The target was a multi-ubiquitin domain-containing protein: MSQDHVKGHLDDAPGQNKEYSIVINGVQVVVDQHKLCYKDILQLQNLPYDANNPYIVKYDRGHGNAEGSMDPSDCIPIKDGMVFNVTPTNKS

The starting antibody Fv, numbered sequentially along each chain, was: VH: EVQLQQSGAELVKPGASVKLSCTASGFTDTSYKMHWVKQRPEQGLEWIGRIDTGDGILKYDPKFQGKATITADTSSNSAYLQLSSLTSEDTAVYYCSRDADDIPMAYWGQGTLVTVSA VL: DIQMTQSPSSLSASLGGKVTITCKASQDIYSWLAWYQHKPGKGPRLLIHYASRLQPGIPSRFSGSGSGRDYSFSISNLEPEDIATYYCLQRYGPATFGGGTKLEIK

Co-folded model of the target and the binder:
């Protein structure tokens, strides 16, 4: 039990209450969604997704050691220790 | 040099199934998105769907759900499109296309003609 | 589902001239748009991605612009090799192509 989920509150979550620890651009982030979409990753970094310079979102250490990239239509299942790298496509 | 090589033309009967292949060579990425695209005679390009070989997740255009099945075999660097219950509407050229890292559908195969004829 | 309306469906132009093709999306696609050249018997060829970025090896007489829902593609100094059908593609959602523009050069 990692923190503030104390017995005595509403225990109506289906099966279990889970939080996931992931890394985005080298910074640890805790989320409670079992799936994150491209927009969610940008929002967690306070980055716009409506700019003319789209961001590249890459991930590693997914389920089964999956790695790849996300486009705006992608949502992927989350697991503890996943690593995301978010970089602008045109800022280099 | 990178290349997507597709299987040869198919002549098939209505009601049958066909499985088309697309083999990648010269690529260094371990996971990628592979798409399939249909073009009927004298018509435009239609996206069928894609597989992400990194996590196995599939997406299909609703028009092709139940018609098309996309799979991949990473050990042979190949992706496949299976078409079922063929009709004359399935007569088309089918292309595979692969995303480059940050560039959507950057590489294309040469196309495979499927002809459905009684 | 994001629909792409490409205009015109066909056009004819003179060698050395300039043409412009447009694609309008049914919603904002935030520059997740590409332009392809397609000649019979070959796979499509990517010319421009992210609305305005020219692919390596593509002549600079090809260009793209736009944002939001409205995107344009132009070819200047038309050459005979430019006879082809051109398509836009959006990738903000599941991929959809524009209806295509058949270019003839007289």

Every structure and binding effect here came from computation, not measurement.

## Heavy Ala106

We begin with heavy p.Ala106Pro in CDR-H3, where alanine had no lasting contact with the target. With proline introduced, predicted affinity rose, and this variant became the working design. Proline made no lasting contact either, so contacts did not explain the gain; perhaps it stiffened the loop.

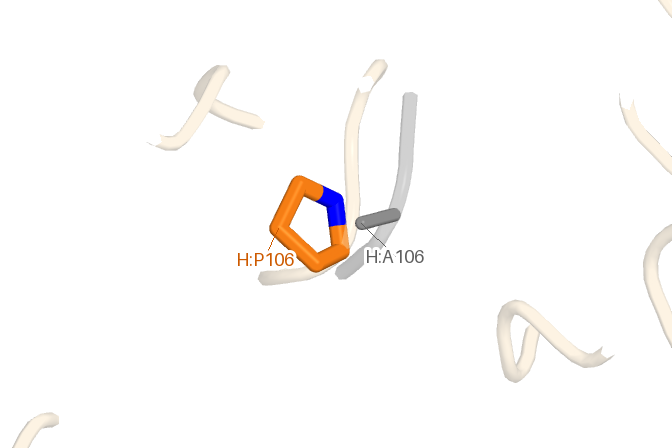
Heavy p.Ala106Pro, old side chain gray and new orange, with no target residue (otherwise blue) near enough to draw. Only one of the repeated predictions is pictured each time, with dashes for its possible hydrogen bonds; the text follows the consensus of the predictions, so the two can differ.

## Heavy Asp55

Heavy p.Asp55Val replaced a CDR-H2 aspartate that hydrogen-bonded to target Tyr59. The result was a large improvement in modelled binding, and the swap was kept. Valine nestled against target Tyr59 and Ile76, suggesting that this patch preferred a hydrophobic partner to a charge.

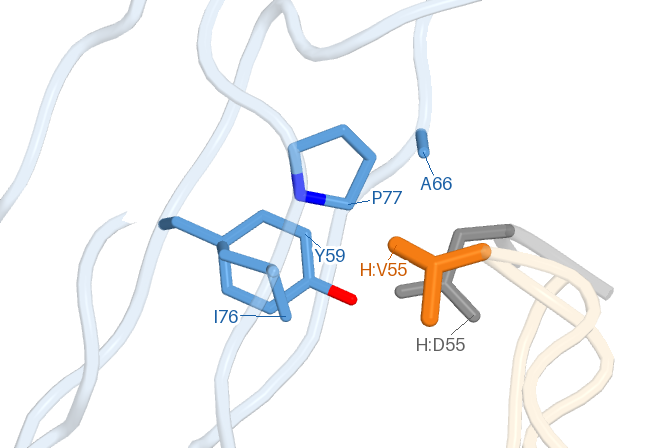
Heavy p.Asp55Val with target Tyr59, Ile76 and Pro77.

## Light Tyr30

In CDR-L1, light p.Tyr30Asp removed a ring resting on target Asp50 and Asn52. The change hurt predicted binding and was dropped. The pose shifted: aspartate reached target Lys39 and Tyr49, while CDR-H3 lost contacts. Its new salt bridge to Lys39 apparently could not repay those losses.

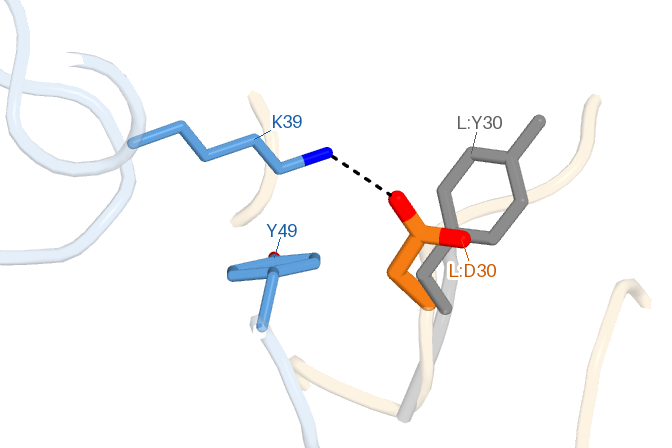
Light p.Tyr30Asp with target Lys39 and Tyr49, the old binder overlaid on the new pose.

## Heavy Lys33

Now consider heavy p.Lys33Phe in CDR-H1. The lysine formed a salt bridge with target Asp74 and a hydrogen bond to the backbone of target Ser69. The swap made computed binding far weaker, so lysine stayed. No reliable pose emerged, but phenylalanine could supply neither polar interaction, a likely cause.

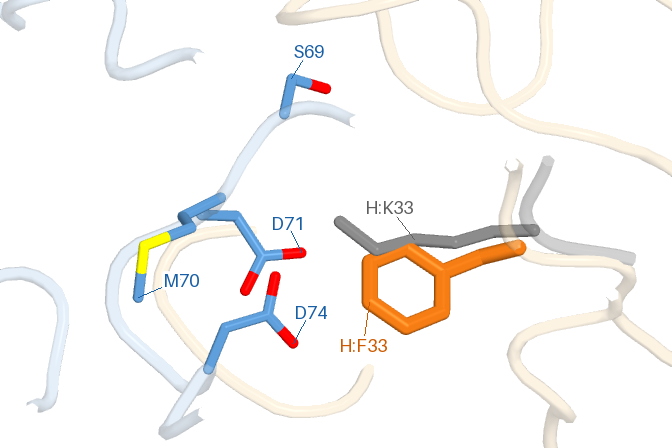
Heavy p.Lys33Phe overlaid on the earlier pose, with target Ser69, Asp71 and Asp74.

## Light Ser31

Light p.Ser31Gly altered a CDR-L1 serine that held target Asn52 through packing and a backbone hydrogen bond. Built into the working design, it loosened predicted binding and was discarded. Glycine only grazed target Ala51, and light Ser67 and Gly68 also let go of target Asn52, possibly because the loop became more flexible.

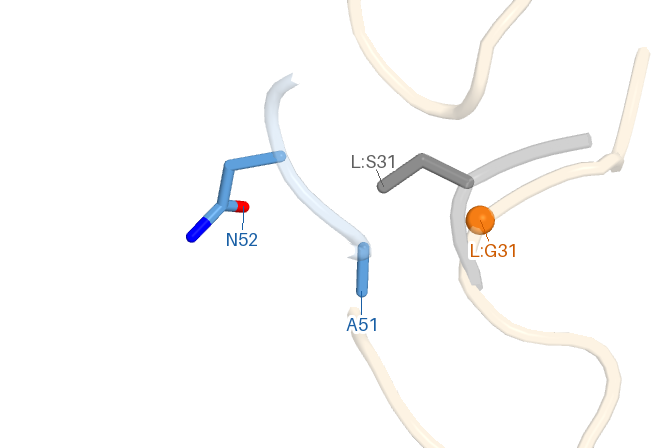
Light p.Ser31Gly with target Ala51 and Asn52.

## Light Pro94 and Ala95

Two CDR-L3 swaps came together, light p.Pro94Gly and p.Ala95Gln. Proline had brushed target Ser73, and alanine had no stable contact. With both introduced, predicted affinity rose, and both entered the working design. Glycine still brushed Ser73, while glutamine hydrogen-bonded to target Asp71. That bond offered a plausible reason, but neither swap was tested alone.

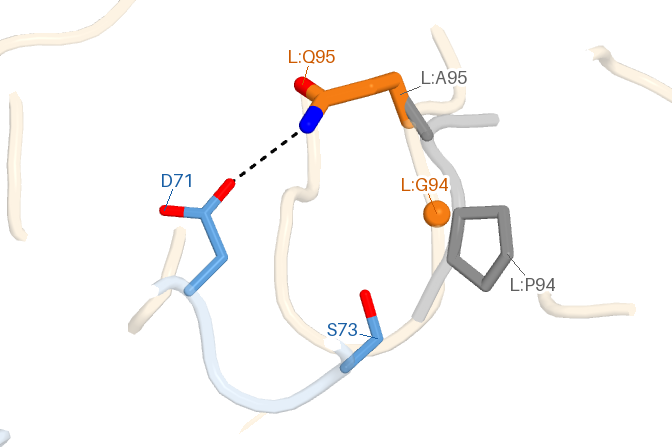
Light p.Pro94Gly and p.Ala95Gln with target Asp71 and Ser73.

## Heavy Pro104

Heavy p.Pro104Ile changed a CDR-H3 proline with no regular target partner. The result was essentially no change in modelled binding, and proline was retained. Isoleucine found no partner either, which probably explained the indifference.

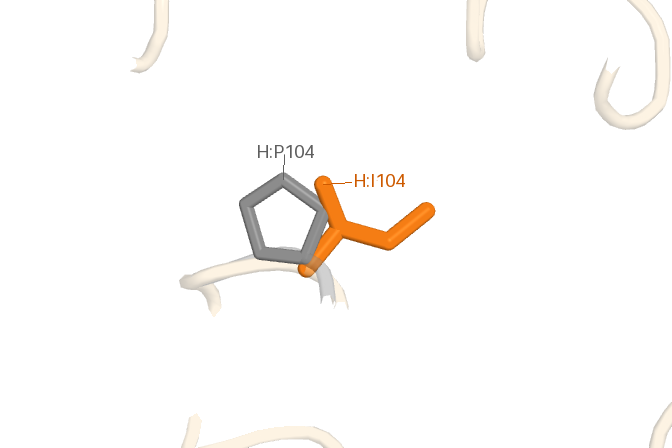
Heavy p.Pro104Ile, with no target residue near enough to draw.

## Heavy Ala100

In the same loop, heavy p.Ala100Ser added a hydroxyl where alanine had no persistent target contact. The change was about neutral for predicted binding and was not kept. Serine engaged nothing on the target, and light Tyr30 lost its packing against target Ala51, seemingly at little cost.

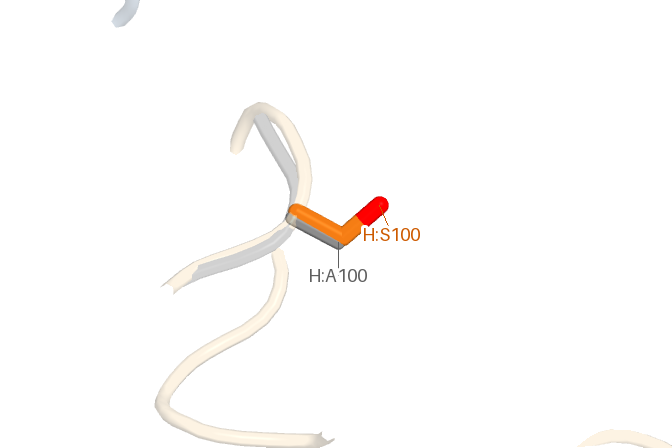
Heavy p.Ala100Ser, with no target residue in drawing range.

## Light Trp32

What about exchanging one aromatic for another? Light p.Trp32Tyr replaced a CDR-L1 tryptophan lying against target Tyr38, Pro54 and Pro72. It made computed binding much weaker and was rejected. Tyrosine still touched both prolines and hydrogen-bonded to Tyr38, but light Ser67 and Gly68 lost target Asn52. The broader indole probably filled this surface better.

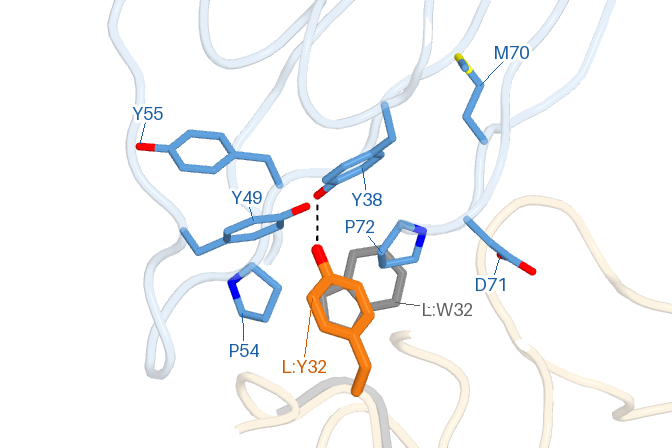
Light p.Trp32Tyr with target Tyr38, Pro54 and Pro72.

## Heavy Asp52 and Asp101

This variant combined heavy p.Asp52Tyr in CDR-H2 with heavy p.Asp101Thr in CDR-H3. Asp52 had skimmed target Tyr59; Asp101 had a salt bridge to target Lys58 and a backbone hydrogen bond to target Ser69. The result was a large loss of predicted binding, and neither was kept.

Tyrosine leaned on target Ile76, while heavy Val55 left target Tyr59. Threonine retained the backbone bond and packing against Lys58, but not the bridge. Lost charge pairing, crowding in CDR-H2 or both could have been responsible.

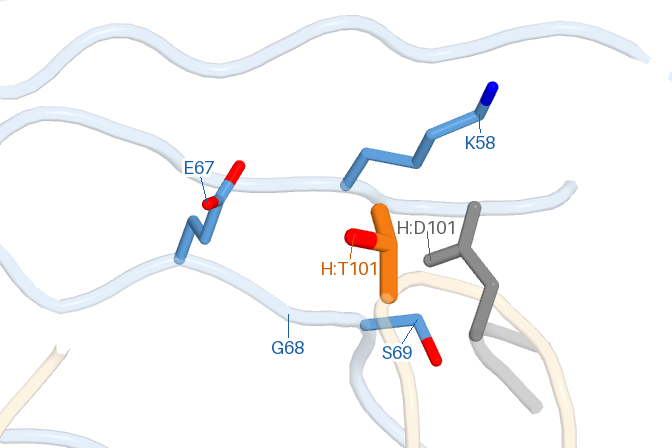
Heavy p.Asp101Thr with target Lys58 and Ser69.

## Ser31 on both chains

Next came heavy p.Ser31Arg in CDR-H1 with light p.Ser31Glu in CDR-L1. The heavy serine hydrogen-bonded to target Glu67's backbone; the light one bonded to target Asn52 and touched Pro54. The pair hurt modelled binding and was set aside.

Arginine lay against target Ala66 and Glu67, while glutamate touched target Asn52 and bonded to Asn53's backbone. Both original hydrogen bonds vanished, perhaps because longer side chains fitted poorly, though neither swap could be blamed alone.

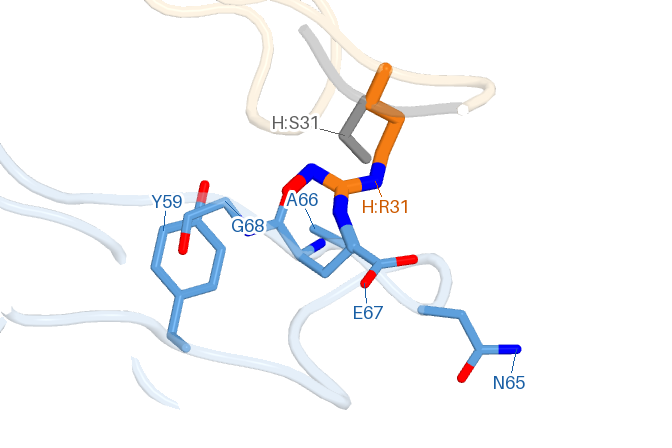
Heavy p.Ser31Arg with target Ala66 and Glu67.

## Heavy Asp102 and light Tyr30

Heavy p.Asp102Tyr arrived with light p.Tyr30Arg. The CDR-H3 aspartate touched target Ile56, salt-bridged Lys58 and made a backbone hydrogen bond to Ser69; the CDR-L1 tyrosine rested on target Asp50 and Ala51. Built into the working design, the pair loosened predicted binding and was dropped.

The new tyrosine met target Ile56 and Thr89 without either polar link, and arginine settled on target Tyr49. Losses at either site might have accounted for the decline.

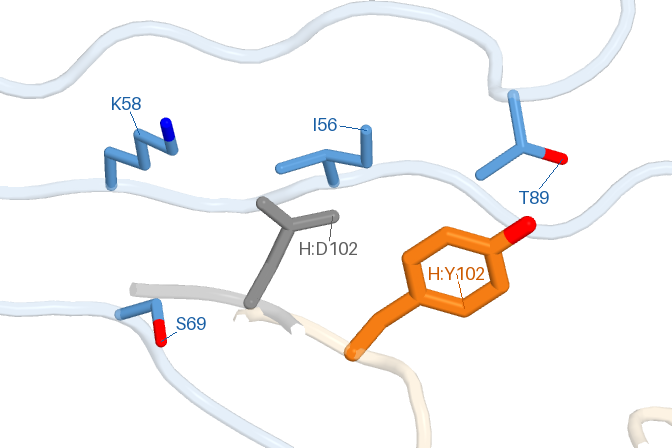
Heavy p.Asp102Tyr with target Ile56, Lys58, Ser69 and Thr89.

## Heavy Asp102 alone

Heavy p.Asp102Gly removed the side chain from that same partner of target Ile56, Lys58 and Ser69. With glycine introduced, computed affinity fell, so aspartate stayed. Glycine scarcely reached Ser69, and neighboring heavy Asp101 lost its own hold on target Lys58 and Ser69. Heavy Asp102 thus seemed to support the loop as well as supply charge.

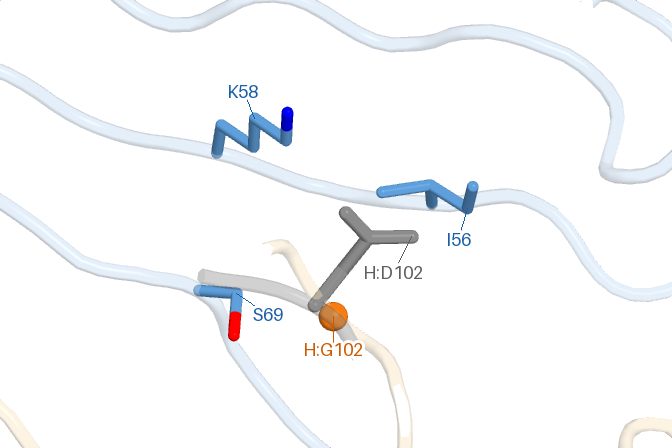
Heavy p.Asp102Gly with target Ile56, Lys58 and Ser69.

## Light Leu54

Light p.Leu54Val shortened a CDR-L2 residue with no sustained target contact. The result was no appreciable change in predicted binding, and the working design stood. Valine likewise stayed disengaged, and new packing between light Arg53 and target Thr89 apparently added little.

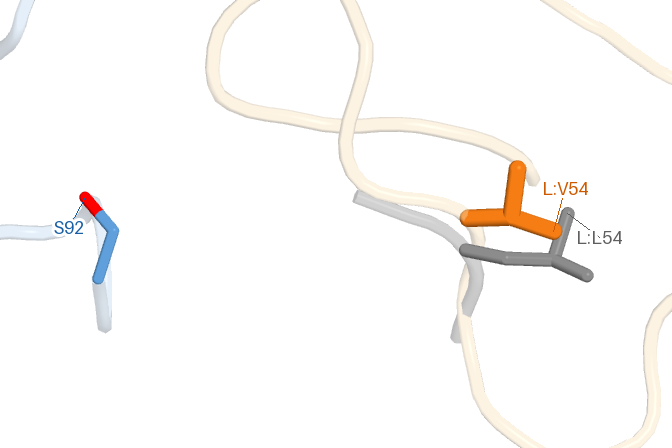
Light p.Leu54Val with target Ser92.

## Light Arg53

Next door, light p.Arg53Thr replaced an arginine that only brushed target Ile56, Thr89 and Asn90. The change was roughly neutral for modelled binding and was not adopted. Threonine held no lasting contact, suggesting that those glancing touches had mattered little.

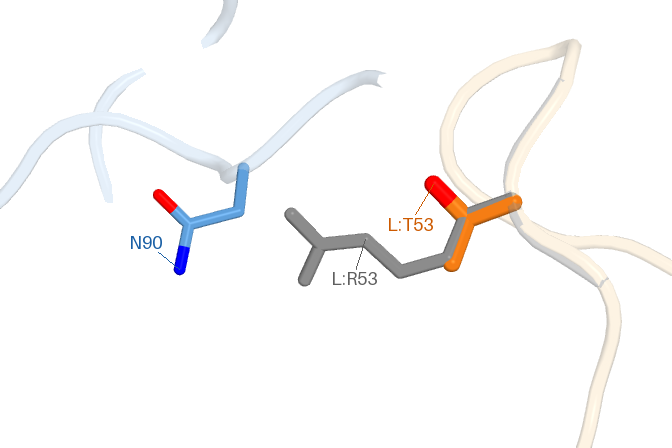
Light p.Arg53Thr with target Asn90, the old binder overlaid on the new pose.

## What this target wanted

The best design, predicted to bind far better than the start, carried heavy p.Ala106Pro and p.Asp55Val with light p.Pro94Gly and p.Ala95Gln: VH: EVQLQQSGAELVKPGASVKLSCTASGFTDTSYKMHWVKQRPEQGLEWIGRIDTGVGILKYDPKFQGKATITADTSSNSAYLQLSSLTSEDTAVYYCSRDADDIPMPYWGQGTLVTVSA VL: DIQMTQSPSSLSASLGGKVTITCKASQDIYSWLAWYQHKPGKGPRLLIHYASRLQPGIPSRFSGSGSGRDYSFSISNLEPEDIATYYCLQRYGGQTFGGGTKLEIK

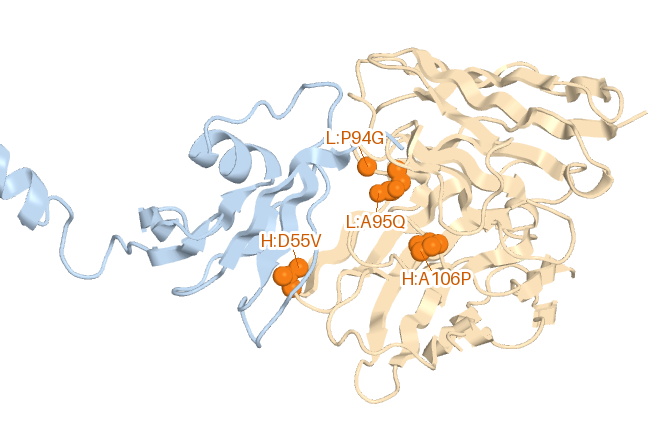
The final complex, target pale blue and binder pale orange, with changed side chains as orange spheres.

So what did the predictions favor? First, matched charges: heavy Lys33, Arg50 and Lys59 and light Arg91 faced the target's Asp71 and Asp74 patch, joined by polar light Gln95, while heavy Asp101 and Asp102 faced target Lys58. Second, nonpolar packing: valine at heavy 55 against target Tyr59, Ile76 and Pro77, tryptophan at light 32 against target Pro54 and Pro72, and tyrosines at light 30, 50 and 92. Third, small hydrogen-bonding serines at both positions 31, along with proline at heavy 106. The case for heavy 50 and 59 and light 50, 91 and 92 rested on modelled contacts alone.

Swaps at heavy 100 and 104 and light 53 and 54 offered little. The predictions argued against removing the charges at heavy 33, 101 and 102, shrinking light Trp32, or trading light Tyr30 for a charged residue, even when a new contact appeared in return.